Designing an antibody Fv against a TfoX/Sxy family protein

The starting design is an antibody Fv whose heavy and light chains sit against an acidic, largely helical face of a TfoX/Sxy family protein from Rhodobacterales. All structures and changes in binding described here come from computer prediction, with nothing measured at the bench.

Target: MSLSDGDIAFAVDLFADLGALTTRKMFGGMCLYHDGTVFALQSSDGRLYLKTKDPIGLFDSQTDQFHNMPYYAVPEDLLDDPDAACAAARTALMALA

Starting design: VH: QVQLVQSGAEVKKPGSSVKVSCKASGGSINKYAISWVRQAPGQGLEWMGWIIPKYGKTNYAQKFQGRVIITADESSNTAYMELNSLKSEDTAVYYCAKRPDRGELGIRDLYGVIFAIWGQGTMVTVSS VL: DIVLTQTPLSLPVSLGDQASISCRSSQSIVYVLGVIALHWYLQKPGQSPKLLIYKVSNRLSGVPDRFSGSGSGTDFTLKISRVEAEDLGVYFCSQKSLGSPPTFGAGTKLELK

Backbone model:
């Protein structure tokens, strides 16, 4: 199933406070970048993942991994809380630098 | 500052449905989740679900899955909660609630704070 | 679901007394980045709940400093150093955790003797 414009808009709004967001559609999904650095992936079913080596530090559990890549699912409990989602993303970004 | 104003009290028969409205003023609700929480007489609070009005994205508590429908009308800045197949144990005050606006309440990091602004409540009484 | 058990359920006081309310969770309360999203509300008669303390110990703007929150693990406490008439009502703790729905304690009624 391919991402809708609504799915993409939700993901962008969730992470808007990071600033400097860009998106790239890829293979039915989408990647989010902050200032040129990829930090999140939205799969074709609309599910969001953060790029991190430490999902336990972010989410208190090893959430579902996107295939064998360092992308771990954002818990649904964060989707109503953009400030929490951005805090996780900012922490993940800082660890990638 | 956002204020949430709910529709008036309702008296319903078992097996019927109720639809409670929650209208915001002083700001848009479209990007932020609106939660519905109920309180049976003399009892505690019970989360029912949320909606993000701009996207129609919902999340329902397992207990209410299949009976609750949460919707929103962005043009009227109003969220709605519909509860079907009413029973006497559904007698409660129903509240809408949302997170605080950024910068409000002196909070620097708002995450985890989702029930800060509450409507006045709507009493729903289910009796034969 | 995470059960929050409040004690006592009723707390009779005289004005000027110190009051202490306990909230115990059935399991650890962990939100994003290890944050403990344990909050306290006051519900006055005929009113909706009002947030007082967020994330264990942080008072909202306008909440008097006679209110303090503390705790760790599964045990949390709200204290009022000198109860005033406007403090009467029902106090609830609440939590938001990853992997579990938000839940509330059953409440503690702070009332005059």

Numbering runs sequentially along each chain. Binder residues are marked heavy or light, and all others belong to the target. Heavy CDR-H2 rests on the helix bearing A9, F10 and D13, while CDR-H3 reaches D17 and the stretch from D81 to A87. Light CDR-L1 lies across L58, L78, A84, A87 and T91, and CDR-L3 meets F59, P75, D77, L78 and D80. Each variant is built on the best design so far and compared with it.

1. Problem: What does heavy R102H do in CDR-H3? Solution: It is predicted to be harmless, with no gain, and is not kept. The arginine's salt bridge to D17 gives way to histidine hydrogen bonds with D17 and D83, which may compensate for it.

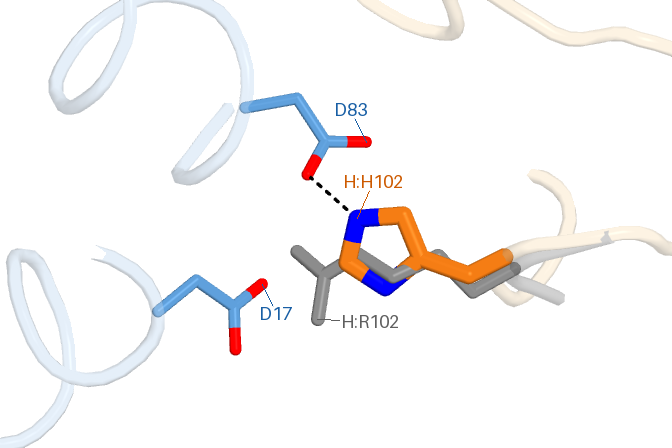
Heavy R102H near target D17 and D83, with the old side chain gray, the new one orange and target residues blue. Only one of the repeated predictions is pictured each time, with dashes for its possible hydrogen bonds; the text goes by what most predictions agree on, which may be fewer bonds.

2. Problem: How do light K96H and L98H fare together in CDR-L3? Solution: The variant underperforms badly in silico and is dropped. Light H96 hydrogen-bonds to D77 but lacks the lysine's salt bridge to D80. Light H98 still meets F59 and P75 but loses L78. Weaker charge pairing and poorer hydrophobic contact could both contribute.

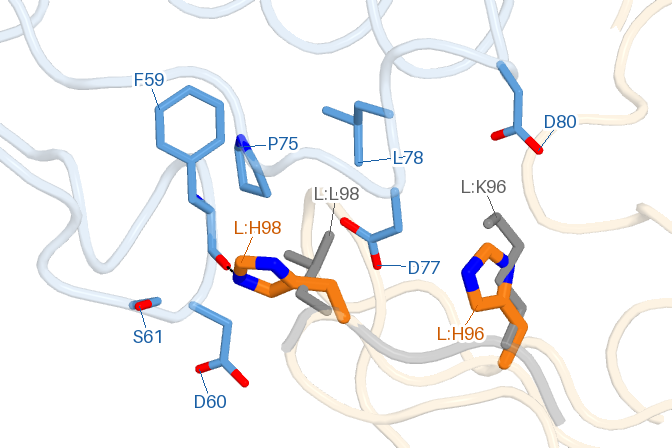
Light K96H and L98H with target F59, P75, D77, L78 and D80.

3. Problem: What if light K96H is paired with G99D in the same loop? Solution: This is predicted to be very harmful and is discarded. Light 96 loses its bonds to D77 and D80, and light 99 loses its backbone hydrogen bond to D77. Removing a positive charge and adding a negative one plausibly suits this acidic patch poorly, though neither substitution is tested alone.

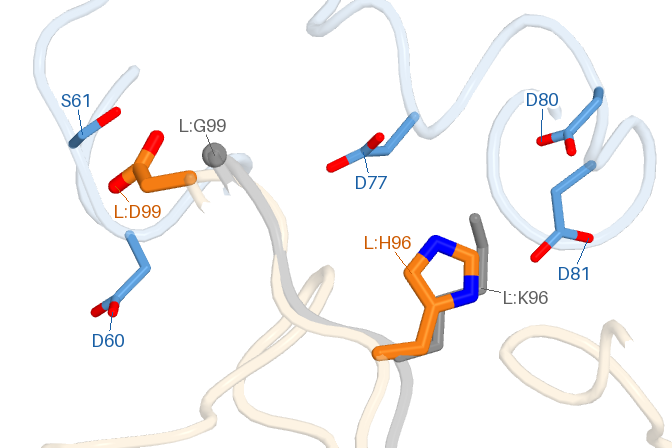
Light K96H and G99D near target D60, D77 and D80.

4. Problem: What follows from light L33E in CDR-L1? Solution: The variant performs about equally in silico, so the leucine stays. Glutamate gives up L58, including a backbone-to-backbone hydrogen bond, but still touches A87 and now hydrogen-bonds to T91. The new polar contact may offset the loss.

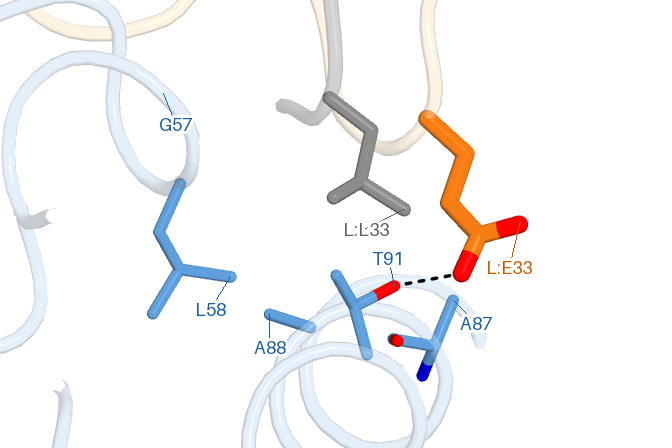
Light L33E with target L58, A87 and T91.

5. Problem: How does heavy L110K in CDR-H3 combine with light L33R? Solution: The pair is predicted to be strongly harmful and is set aside. Heavy K110 adds a salt bridge to D83, while light R33 retains only A87, losing L58 and T91. Either substitution could be responsible, but an extra salt bridge evidently does not guarantee a better prediction.

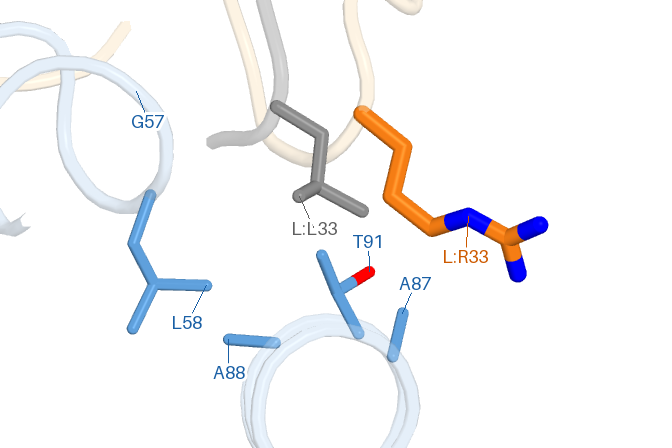
Light L33R with target L58, A87 and T91.

6. Problem: What about heavy Y55I in CDR-H2 with light L33F? Solution: This variant underperforms by a wide margin in silico and is not retained. Heavy I55 keeps F10 but loses the tyrosine's contacts and hydrogen bonds with A9 and D13. Light F33 lies against A87 and A88, away from L58 and T91. Contacts shift in both chains, so the cause cannot be assigned to one substitution.

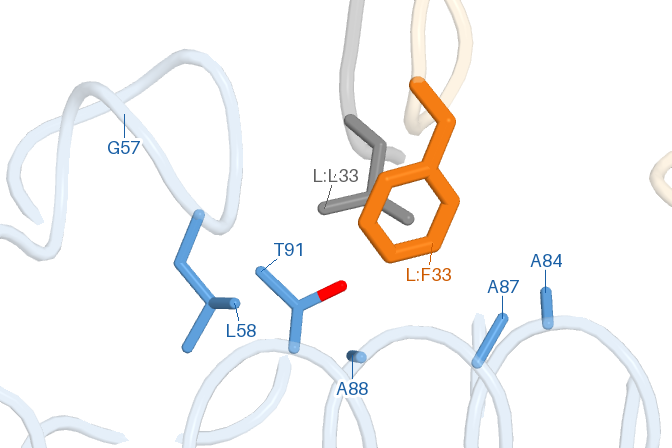
Light L33F with target L58, A87, A88 and T91.

7. Problem: What happens with light L98P alone? Solution: It is predicted to be harmful, and the leucine is kept. Proline still contacts F59, P75 and L78, but light L33 comes away from L58 and heavy Y55 loses its hydrogen bond to A9. The rigid ring may alter how the Fv is seated.

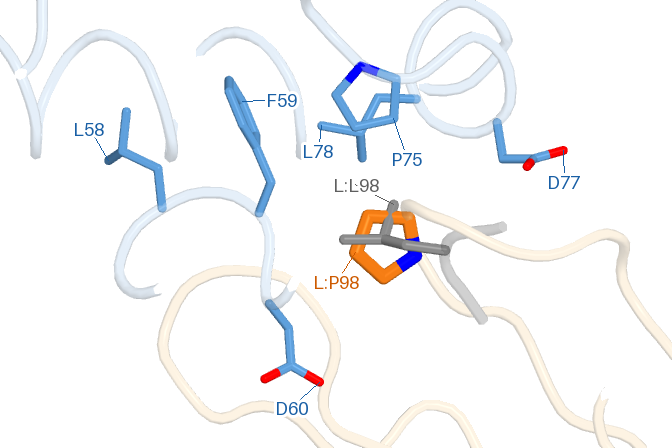
Light L98P with target L58, F59, P75 and L78.

8. Problem: And light L98E? Solution: The variant underperforms in silico and is dropped. Glutamate keeps F59 and P75, loses L78 and brings its negative charge close to D60. Light L33 again leaves L58. A hydrophobic patch bordered by aspartates seems a poor home for an acid.

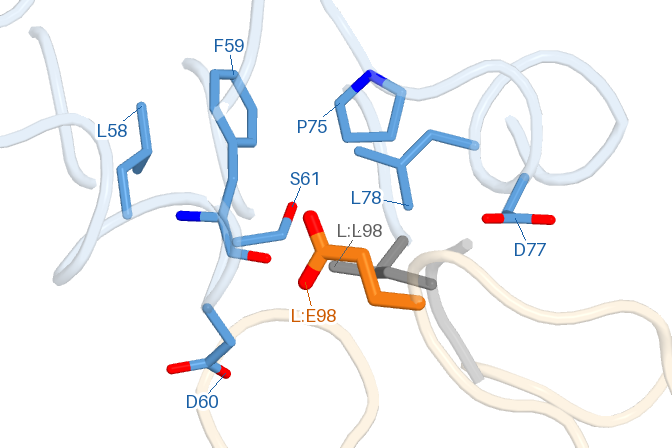
Light L98E with target F59, D60, P75 and L78.

9. Problem: What is the effect of heavy Y55F? Solution: The substitution is predicted to be harmless but no improvement, so the tyrosine remains. Without the hydroxyl, the hydrogen bonds to A9 and D13 disappear, while the ring still rests against A9, F10 and D13. Those bonds appear dispensable.

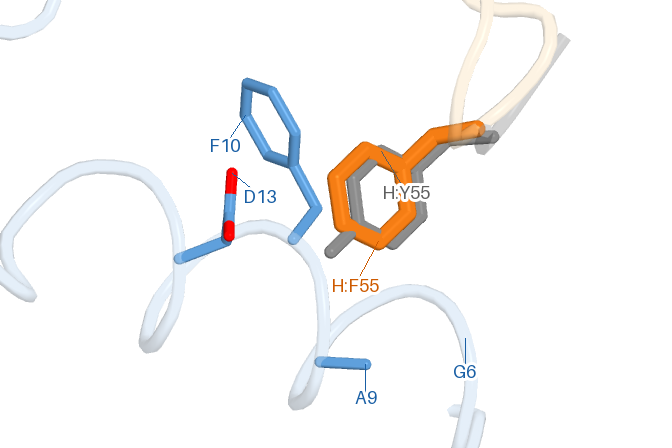
Heavy Y55F with target A9, F10 and D13.

10. Problem: How does heavy G112L fare in CDR-H3? Solution: It underperforms severely in silico and is discarded. The glycine backbone hydrogen-bonds to D81, whereas leucine only grazes that residue. Glycine probably permits a close approach or a loop shape that a side chain disturbs.

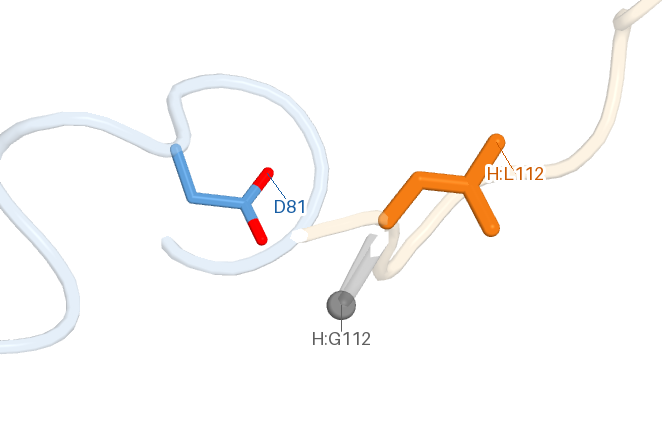
Heavy G112L beside target D81.

11. Problem: What does light P102L do in CDR-L3? Solution: The variant outperforms the best design so far in silico and is carried forward. Neither residue makes a lasting contact with the target, so the contacts do not explain the gain. Replacing proline might let the loop settle differently.

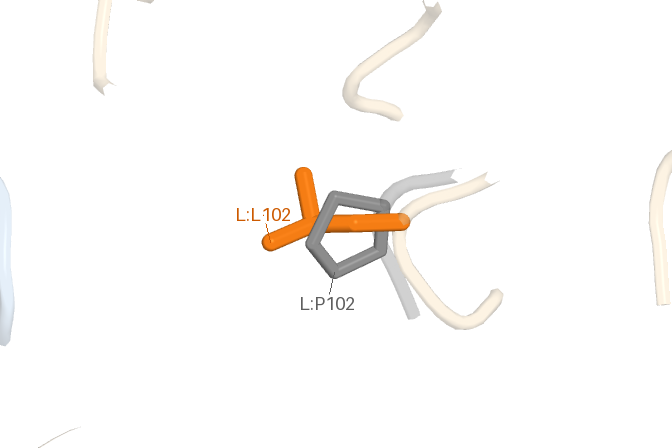
Light P102L, with no target residue near enough to be drawn.

12. Problem: What comes of heavy I52V with Y55R in CDR-H2? Solution: The pair is neutral in silico and is not adopted. Heavy V52 trades F10 for D80. Heavy R55 keeps F10 and exchanges A9 and D13 for a hydrogen bond to the L79 backbone and a salt bridge to D80. The new contacts may roughly balance the old.

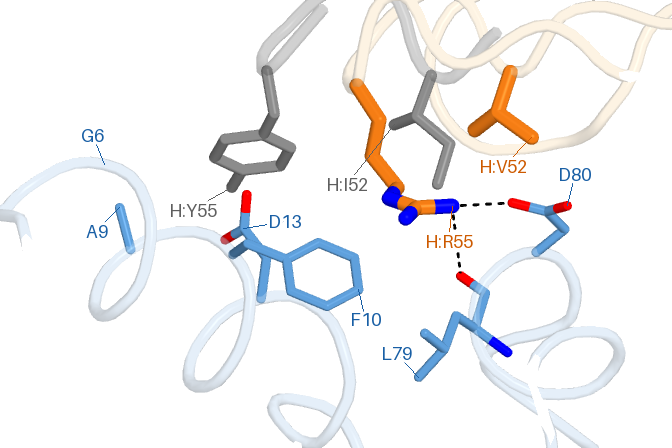
Heavy I52V and Y55R with target A9, F10, D13, L79 and D80.

13. Problem: What if heavy G112S accompanies light L98P? Solution: The predicted harm is large, and the variant is dropped. Heavy S112 keeps the backbone hydrogen bond to D81, but light P98 loses P75 and L78 and only brushes F59. Light K96 switches its salt bridge from D80 to D77. The proline is already unfavorable alone in variant 7; serine may add to the cost, although the parent design differs.

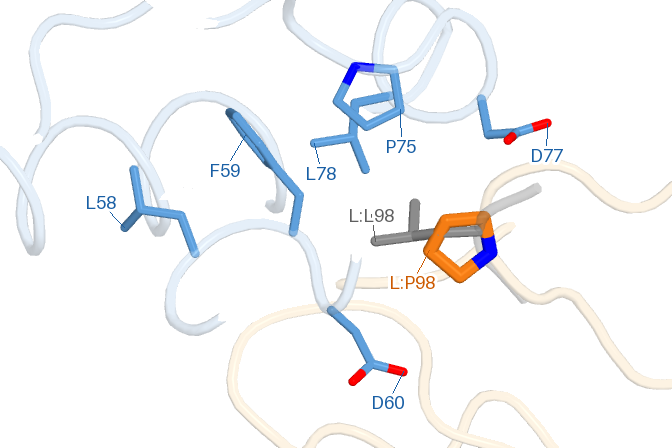
Light L98P with target F59, P75, D77 and L78.

14. Problem: How do heavy L110G and Y111E fare together in CDR-H3? Solution: They are predicted to be helpful, and both join light P102L in the best design so far. Heavy L110 has no lasting contact in this parent, and glycine only skims D81 and D83. Heavy E111 keeps D83 and A84 but loses A87. Meanwhile, heavy R99 moves its salt bridge from D83 to D80 and hydrogen-bonds to the D80 backbone. An acid beside D83 is not an obvious fit, so the benefit may come from loop rearrangement, with neither substitution credited alone.

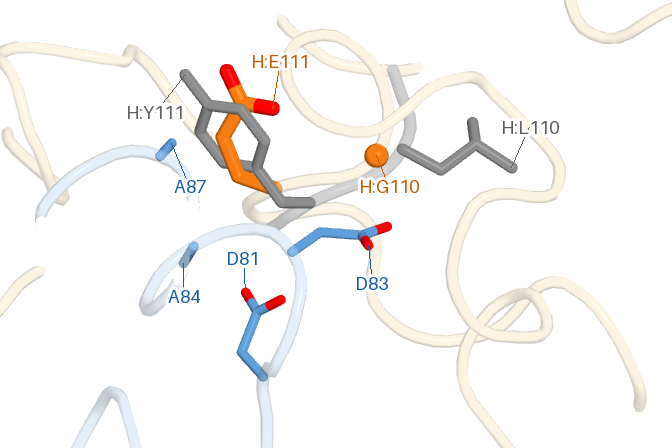
Heavy L110G and Y111E with target D81, D83, A84 and A87.

15. Problem: What does light L33P do? Solution: It underperforms sharply in silico and is not kept. Leucine contacts L58, A87, A88 and T91, whereas proline scarcely reaches G57 and L58 and has no backbone NH to donate. Since glutamate loses the L58 hydrogen bond without penalty, the added loss of A87 and T91, or a distorted loop, is a likelier explanation.

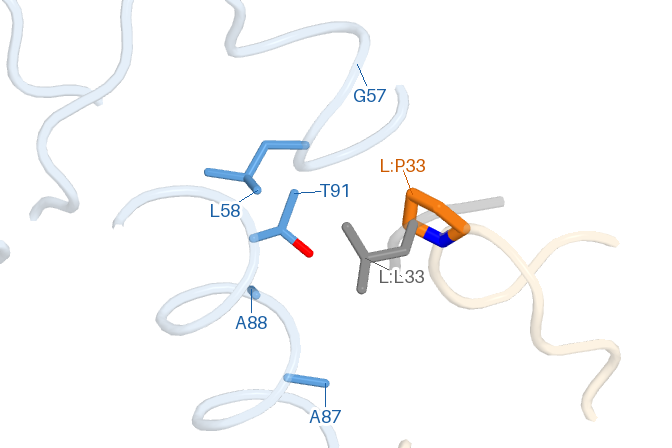
Light L33P with target G57, L58, A87, A88 and T91.

16. Problem: What about light V30H in CDR-L1 with light L98K? Solution: The combination is predicted to be harmful and is left behind. Light H30 has less contact with D60 than valine does. Light K98 keeps F59 and P75 and hydrogen-bonds to S61, but loses D77 and L78. This fits a preference for leucine at light 98, though the histidine may share the cost.

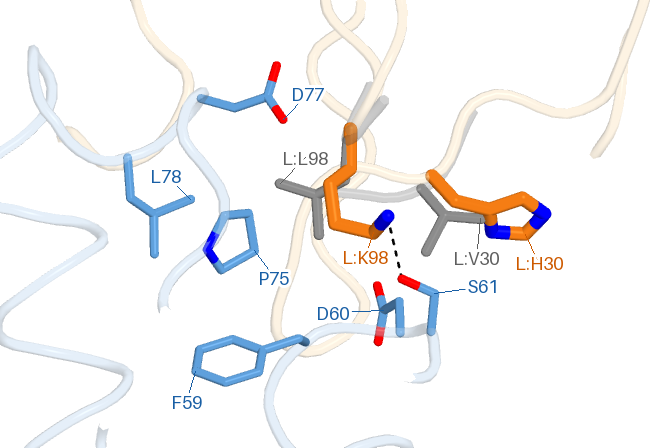
Light V30H and L98K with target F59, D60, S61, P75, D77 and L78.

The best design overall is variant 14, carrying light P102L and heavy L110G and Y111E. It far outperforms the starting design in silico, and its interface is predicted with confidence.

Final design: VH: QVQLVQSGAEVKKPGSSVKVSCKASGGSINKYAISWVRQAPGQGLEWMGWIIPKYGKTNYAQKFQGRVIITADESSNTAYMELNSLKSEDTAVYYCAKRPDRGELGIRDGEGVIFAIWGQGTMVTVSS VL: DIVLTQTPLSLPVSLGDQASISCRSSQSIVYVLGVIALHWYLQKPGQSPKLLIYKVSNRLSGVPDRFSGSGSGTDFTLKISRVEAEDLGVYFCSQKSLGSPLTFGAGTKLELK

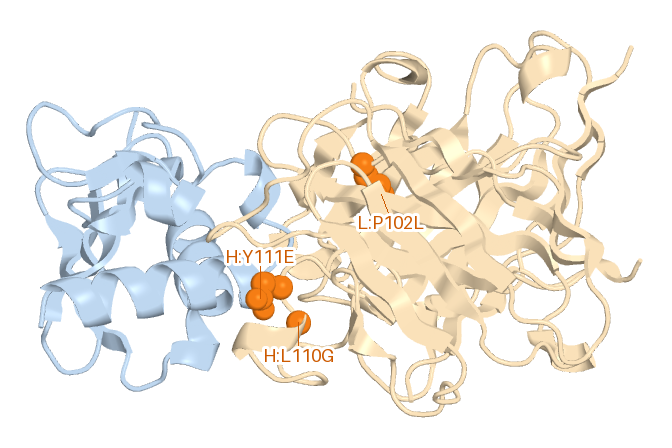
The final complex, with the target pale blue, the binder pale orange and side chains that differ from the start shown as orange spheres.

The predictions favor a binder that meets this target's aspartates with basic side chains and backbone hydrogen bonds while covering the hydrophobic patches between them. In the final model, heavy K31 and K54 pair with D13, heavy R99 with D80 and D81, and light K96 with D77. The backbones of heavy G112 and light G99 bond to D81 and D77 respectively, and light Y31 and V32 cover L78 and A84.

Leucine is favored at light 98, against F59, P75 and L78. Light 33 appears to need a side chain that reaches both A87 and T91, as leucine and glutamate do. Heavy 55, beside F10, accepts tyrosine or phenylalanine, or arginine together with heavy V52, and heavy 102 accepts arginine or histidine. Leucine at light 102 and the heavy G110 and E111 pair are favored, perhaps through loop shape.

The predictions argue against proline at light 33 or 98, an acid at light 98 and bulk at heavy 112. Histidine at light 96, aspartate at light 99, and arginine or phenylalanine at light 33 also warrant caution, although they appear only in paired substitutions.